Binder variants against the ascorbate-specific PTS system EIIA component

Target sequence: MAQLEMLRYLHDHDLVRISDRQPENWEEAIRISCENLIDKGIINETYREEVVAAVHNYGPYIVIVPGVAMPHSTDKSSGVFGTAISFTKFKEKIYFEAGNEEKQATLFFTLAAKNPDEHMTNIANLSDLLMTDGVIEALDKITTISDFESLLQT

Starting binder sequence: SPDGLTPLEREARAQTYNQIALFAKAQVELTARRIKKYPEKKQDAIAQLEVAIETLENFLRDPKSDSFPKQRRSFRKVLRMAQDLLEKVRRM

Folding the sequences together gives this model.
Amino acid sequence: MAQLEMLRYLHDHDLVRISDRQPENWEEAIRISCENLIDKGIINETYREEVVAAVHNYGPYIVIVPGVAMPHSTDKSSGVFGTAISFTKFKEKIYFEAGNEEKQATLFFTLAAKNPDEHMTNIANLSDLLMTDGVIEALDKITTISDFESLLQT
Amino acid sequence: SPDGLTPLEREARAQTYNQIALFAKAQVELTARRIKKYPEKKQDAIAQLEVAIETLENFLRDPKSDSFPKQRRSFRKVLRMAQDLLEKVRRM
Repeated sequence: MAQLEMLRYLHDHDLVRISDRQPENWEEAIRISCENLIDKGIINETYREEVVAAVHNYGPYIVIVPGVAMPHSTDKSSGVFGTAISFTKFKEKIYFEAGNEEKQATLFFTLAAKNPDEHMTNIANLSDLLMTDGVIEALDKITTISDFESLLQT
Repeated sequence: SPDGLTPLEREARAQTYNQIALFAKAQVELTARRIKKYPEKKQDAIAQLEVAIETLENFLRDPKSDSFPKQRRSFRKVLRMAQDLLEKVRRM
């Protein structure tokens, strides 16, 4: 039940995107995964580029498990105006290192937080969702928003 | 400054290191909860922990981190957590 609260939150706030575009590289994947929060004014392009730069500078630390990435940067960015999580799903795997199955994703959860406490809350809530039996596999199978909505019925 | 960073650059790097440590800790804690509930996911857990360990070790080996002792202590703490869990999972 607690794990469904995250999915319901994403749905009810229009924070789900099933991408029609397949990015050519992980930089484009991060940029597309930021579009929803940019459109909503929660982050801007400065934050988006900070996330890309962080992966360049520090490697793909944002891959939390094989298949799932959590794009984020620091909570003190001038480009963060609110606290939210958004979800973007791509059709095909995006590799952060060529051929490395441990550093790839189709499921992107973009994190924005105004302060460290809200950031920790976002990470904890997302971790609880990802621990739910079958959730990663179910999310990996969705192809439409209607498929996502069906997950809310269980 | 021995690392060649301005005060603003130093603060930004420290904050990035803080976030990396926090993310790695969440990654370890997620893995611990998942393997407890789904022991059949043993190989996935090993792979995730190896990613976390490699990431933390790379930061500790990077000379740029030498000027950040607080963040290095955080990295070492999470590294120990990851290594302890990896050892347990490998014995399952």

All structures here are computed models of the binder with its target, and all outcomes are predictions drawn from them, not measurements.

1. Gln19→Asp is predicted to strengthen binding relative to the starting design. Gln19, on the binder's first helix, rests against target Thr74, whereas Asp19 forms hydrogen bonds with target His72 and His119. A carboxylate is a good acceptor for histidine ring donors, which probably explains why it suits this spot. The mutant becomes the baseline.

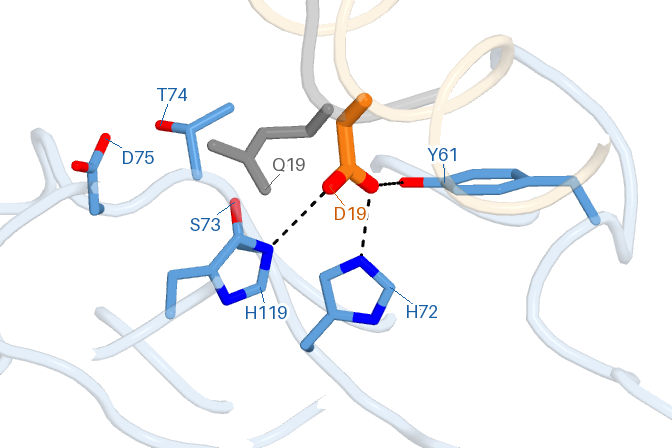
Gln19→Asp, with the old side chain in gray, the new one in orange and target residues, including His72, Thr74 and His119, in blue. Each close-up shows one of several predicted models, with close polar atoms joined by dashes; some don't hold up in repeat predictions, and the text doesn't count them.

2. Gln15→Trp with Ala47→Ser is predicted to weaken binding. On the first helix, Gln15 lies against target Thr74 and Lys76, while the tryptophan spreads across Asp75, Lys76, Asn115, Pro116 and His119. On the second helix, Ala47 grazes target Glu102, and the serine finds no lasting partner. A large aromatic ring may be a poor match for that mostly polar patch, though either edit could be responsible. Neither is kept.

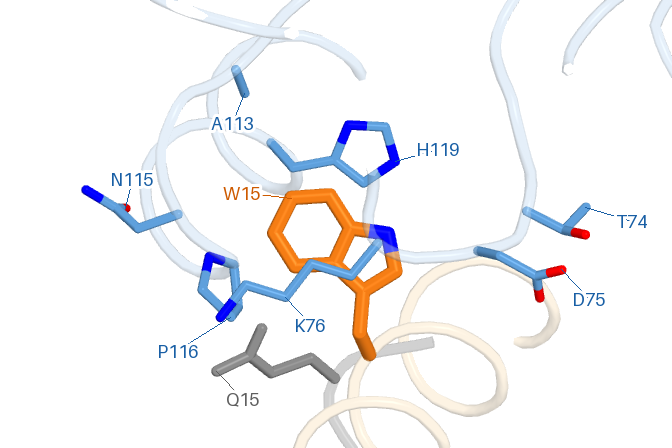
Gln15→Trp near target Asp75, Lys76, Pro116 and His119, with the old binder laid onto the new pose.

3. Ile20→Gln, in the first helix, weakens predicted binding. The isoleucine nestles against target Tyr58 and Tyr61, but the glutamine only brushes Tyr58. Binder Tyr17 and Phe59 also lose touch with that tyrosine, and binder Asp44 comes near the like charge of target Glu102. The aromatic patch appears to need a nonpolar partner, and the baseline retains Ile20.

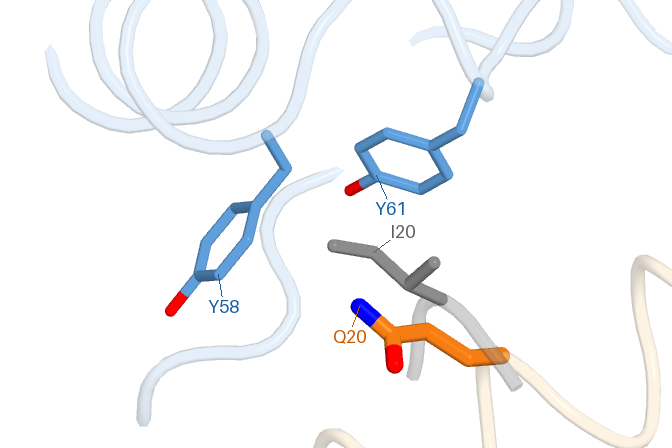
Ile20→Gln beside target Tyr58 and Tyr61.

4. Together, Leu30→Tyr and Phe59→Gln are predicted to strengthen binding greatly. Leu30, on the first helix, contacts target Leu130 and Met131; the tyrosine keeps Met131 and reaches Val65 and Ile136. On the second helix, Phe59 leans on target Tyr58, whereas Gln59 hydrogen-bonds to its backbone. Binder Gln15 and Gln27 also gain hydrogen bonds to the target backbone, at Asp75 and Val63 respectively. Broader coverage of a hydrophobic patch and the added polar bonds could both contribute, and the edits cannot be credited separately. Both enter the baseline.

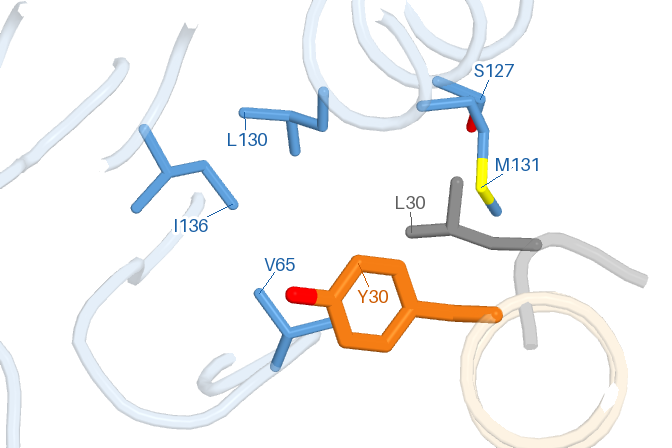
Leu30→Tyr among target Val65, Leu130, Met131 and Ile136.

5. With Ala47→Tyr, predicted binding is much weaker. The alanine sits against target Glu102, and the tyrosine preserves that contact while adding a hydrogen bond to target Asn100. Along the same helix, however, binder Gln48 leaves target Pro66, and binder Glu54 loses its salt bridge to target Lys103. The bulky ring may disturb how the second helix sits, at a cost its hydrogen bond cannot repay. Ala47 stays.

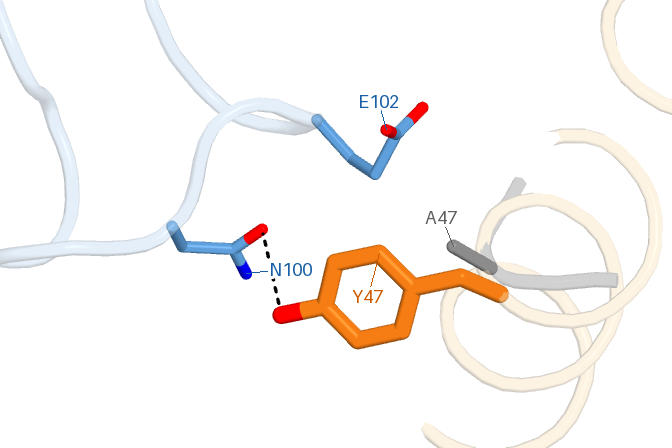
Ala47→Tyr next to target Asn100 and Glu102.

6. The mutant carrying Asp19→Glu and Glu54→Gln is predicted to bind far more weakly. Glu19 keeps the hydrogen bond to target His72 but lacks the one Asp19 makes to His119, suggesting that the longer side chain fits the histidine pair less well. On the second helix, neutral Gln54 gives up the salt bridge to target Lys103 and has no stable contact in its place. Either loss could matter, and the baseline is unchanged.

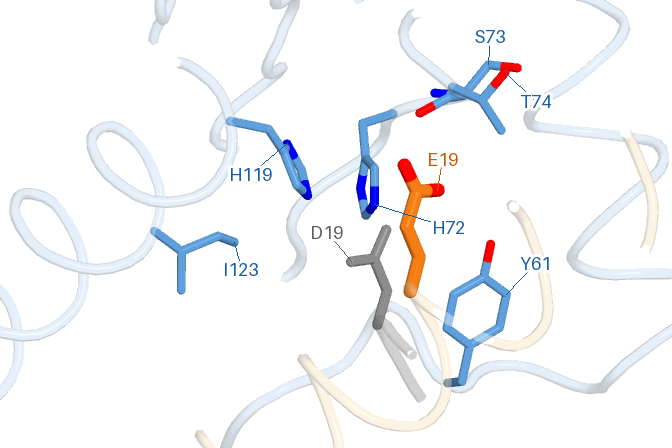
Asp19→Glu with target His72, Thr74 and His119 nearby.

7. Pairing Glu11→Tyr with Glu54→Gln is predicted to weaken binding sharply. Early in the first helix, Tyr11 touches target Lys76 as the glutamate does, and adds a hydrogen bond to target Asp75. Gln54 again lacks the salt bridge to target Lys103. Because this mutant and the previous one share that edit and fare similarly, the missing charge at binder position 54 is a likely cause, although it is not tested alone. Both edits are dropped.

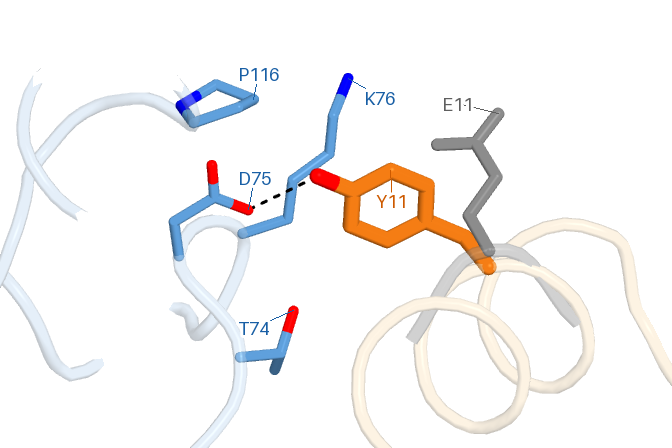
Glu11→Tyr near target Thr74, Asp75, Lys76 and Pro116.

8. Gln27→Arg plus Gln48→Ser is predicted to strengthen binding. Gln27, on the first helix, hydrogen-bonds to the backbone of target Val63 and Ile64. The arginine keeps the Val63 bond and engages target Glu102 through both a backbone hydrogen bond and a salt bridge. On the second helix, Gln48 touches target Pro66, while the smaller serine hydrogen-bonds to Glu102. Both helices now offer this acidic residue complementary partners, a plausible source of the gain, and the pair joins the baseline.

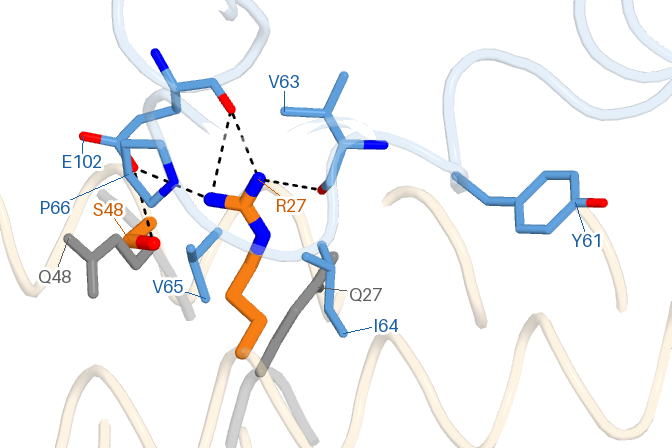
Gln27→Arg and Gln48→Ser with target Val63, Ile64, Pro66 and Glu102.

9. Phe23→Arg combined with Arg27→Glu greatly weakens predicted binding. In the baseline, Phe23 projects from the first helix into a largely hydrophobic pocket of target Tyr61, Ile62, Ile64, Met70, His72 and Ile123, and Arg27 pairs with target Glu102. The mutant cannot be placed reliably on the target, so its contacts are unknown. Burying a charge in the pocket and facing Glu102 with another acid would both be expected to hurt. The baseline stands.

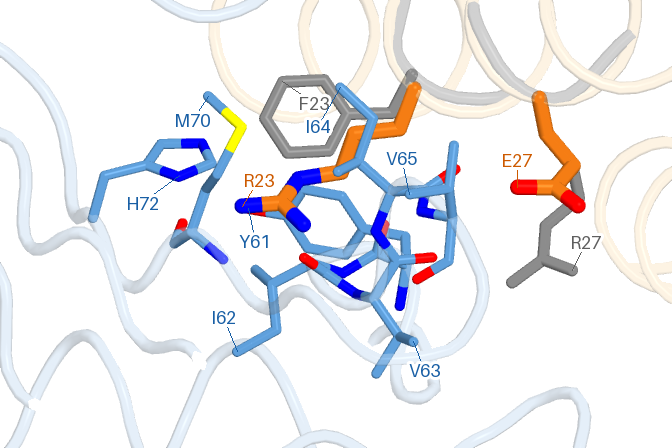
Phe23→Arg and Arg27→Glu near target Tyr61, Ile64, Met70 and His72, with the mutant laid onto the earlier design's pose.

10. Leu22→Val and Ser48→His are predicted to weaken binding substantially. Leu22, on the first helix, spans target Met120 and Ile123, but the shorter valine reaches only Ile123. His48 hydrogen-bonds to target Lys103 in place of the serine's partner, Glu102. The binder also shifts on the target, and its Glu11 and Ala12 separate from target Lys76. Reduced hydrophobic contact, added bulk at position 48 or both may be at fault, and neither edit is retained.

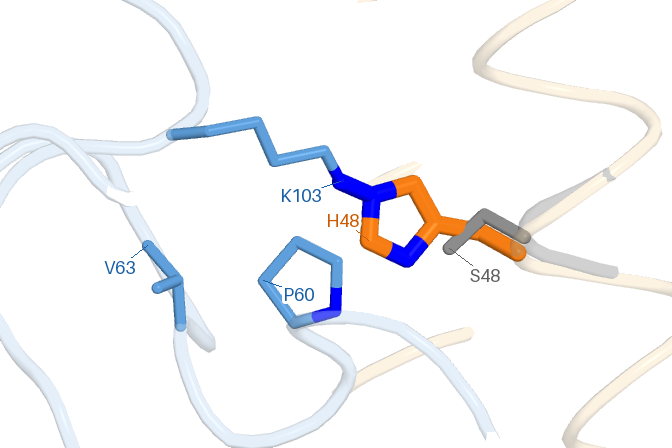
Ser48→His near target Pro60, Val63 and Lys103, with the old binder laid onto the new pose.

11. Val51→Thr leaves predicted binding essentially unchanged. Both side chains rest against target Glu102 and Lys103 from the second helix. Threonine has nearly the shape of valine, and its hydroxyl seems to bring neither benefit nor penalty beside these charged residues. The baseline keeps Val51.

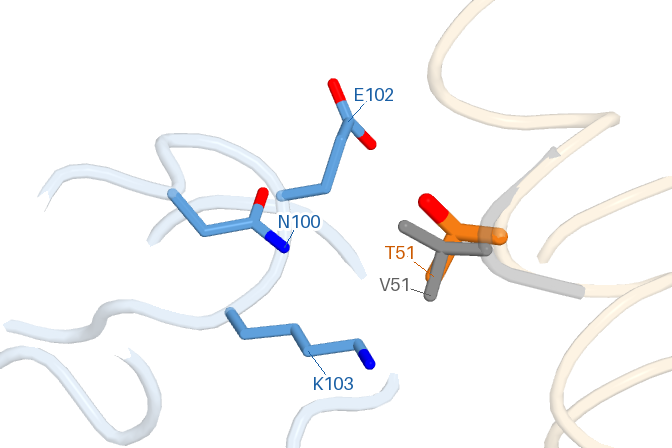
Val51→Thr beside target Asn100, Glu102 and Lys103.

12. Leu8→Ala with Gln15→Glu makes little difference to predicted binding. Shortening Leu8, near the start of the first helix, removes its contact with target Lys76. Glu15 still touches target Thr74, but replaces the glutamine's hydrogen bonds to Asp75 with a salt bridge to Lys76, while lying close to Asp75's negative charge. Binder Glu11 loses its own salt bridge to that lysine. The gains and losses may roughly cancel, and the edits are not carried forward.

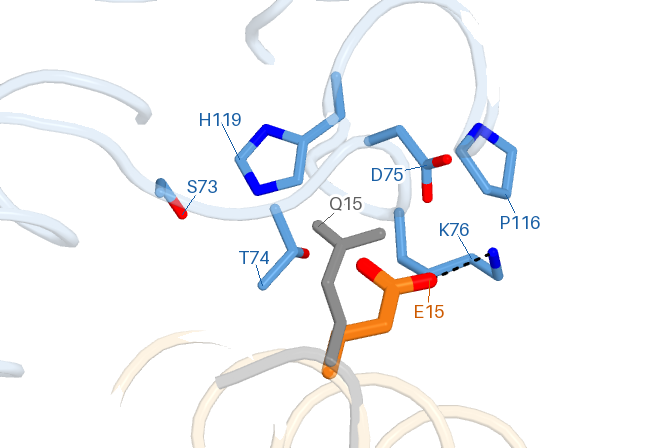
Gln15→Glu among target Thr74, Asp75, Lys76 and His119.

13. For Glu11→Asp and Arg13→Lys, both on the first helix, the prediction is about the same binding as the baseline. Asp11 remains against target Lys76 without the glutamate's salt bridge. Lys13 hydrogen-bonds to target Tyr58, which the arginine only skims. Either these changes offset each other or neither contact matters much. The baseline stays as it is.

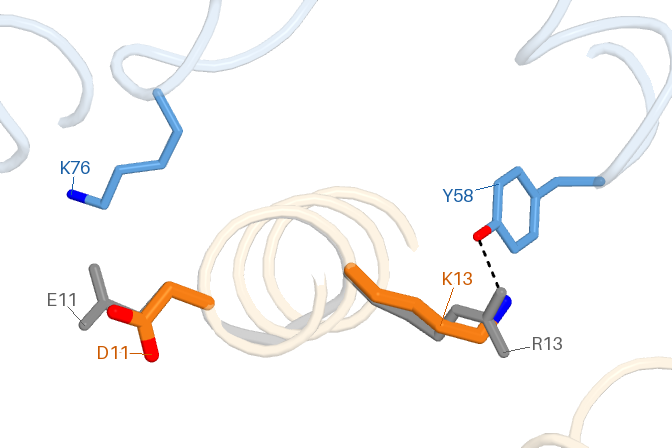
Glu11→Asp and Arg13→Lys with target Tyr58 and Lys76.

14. Leu8→Glu together with Val51→Ser is predicted to have no appreciable effect on binding. Glu8 loses the leucine's contact with target Lys76 and forms no persistent pair with it, despite the opposite charge. Ser51 touches target Glu102 but no longer Lys103, which gains a hydrogen bond from binder Thr55. Along with mutants 11 and 12, this suggests that binder positions 8 and 51 are tolerant. Neither edit is adopted.

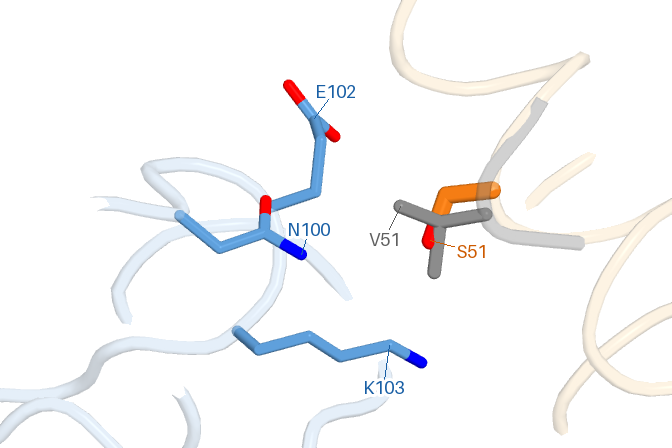
Val51→Ser next to target Asn100, Glu102 and Lys103.

15. Ala12→Ile with Arg27→Gln is predicted to weaken binding severely. On the first helix, Ala12 fits against target Thr74 and Lys76, while the isoleucine meets only Thr74, and nearby binder Gln15 loses its hydrogen bonds to target Asp75. Gln27 bonds to the backbone of target Ile64 but lacks the arginine's links to Val63 and Glu102. The result is consistent with an important role for Arg27, though crowding at position 12 could also contribute. Both edits are set aside.

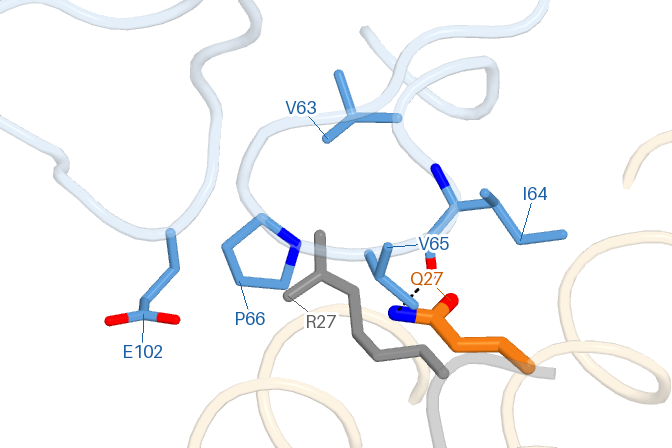
Arg27→Gln near target Val63, Ile64 and Glu102.

16. Gln15→Met is predicted to weaken binding. The methionine lies against target Thr74, Lys76 and Pro116 but does not reproduce the glutamine's hydrogen bonds to the side chain and backbone of Asp75. Glutamate also loses those bonds in mutant 12, yet gains a salt bridge, so the likely problem is having no polar interaction to replace them. The baseline keeps Gln15.

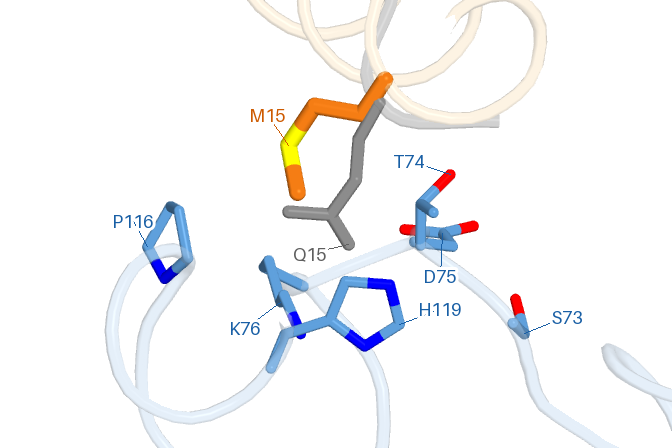
Gln15→Met among target Thr74, Asp75, Lys76 and Pro116.

The best design overall is mutant 8, which carries Gln19→Asp, Gln27→Arg, Leu30→Tyr, Gln48→Ser and Phe59→Gln. It is predicted to bind far more strongly than the starting design, and its interface is modelled with confidence.

Its sequence: SPDGLTPLEREARAQTYNDIALFAKARVEYTARRIKKYPEKKQDAIASLEVAIETLENQLRDPKSDSFPKQRRSFRKVLRMAQDLLEKVRRM

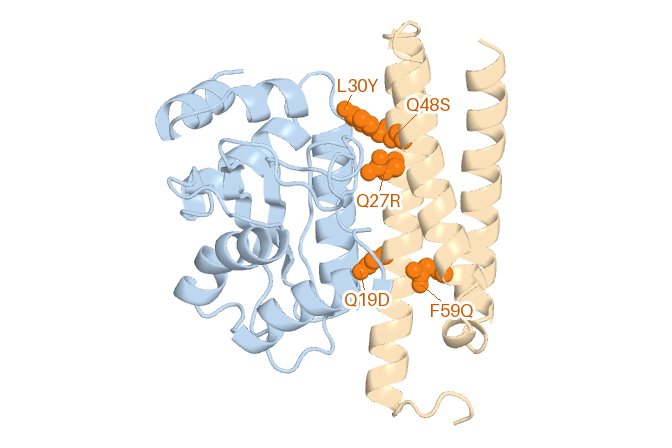
The whole final complex, with the target in pale blue, the binder in pale orange and the side chains that differ from the start as orange spheres.

Against this target, the predictions favor a first helix with a hydrophobic face. Binder Phe23 fills the pocket around target Ile62, Ile64 and Met70, Ile20 meets target Tyr58 and Tyr61, Leu22 covers target Met120 and Ile123, and Tyr30 lies over target Val65, Met131 and Ile136. Of these binder positions, only 20 is tested by a lone edit.

Around that face, they favor polar side chains matched in length and charge. Single edits support Asp19 for target His72 and His119, and a polar residue such as Gln15 by target Asp75 and Lys76. Paired edits point to Arg27 and a small Ser48 for target Glu102, an acidic Glu54 for target Lys103, and Gln59 for the backbone of target Tyr58. Binder positions 8, 11, 13 and 51 accept some substitutions with little predicted effect.

The predictions argue against a polar replacement for binder Ile20, a bulky residue at position 47 and large nonpolar residues at 15. Less certainly, since the edits come in pairs, they disfavor a charge at 23, a longer acid at 19, a shorter side chain at 22, more bulk at 12 or 48, and removal of the charges at 27 and 54. An added hydrogen bond is not enough to improve predicted binding if the surrounding fit suffers.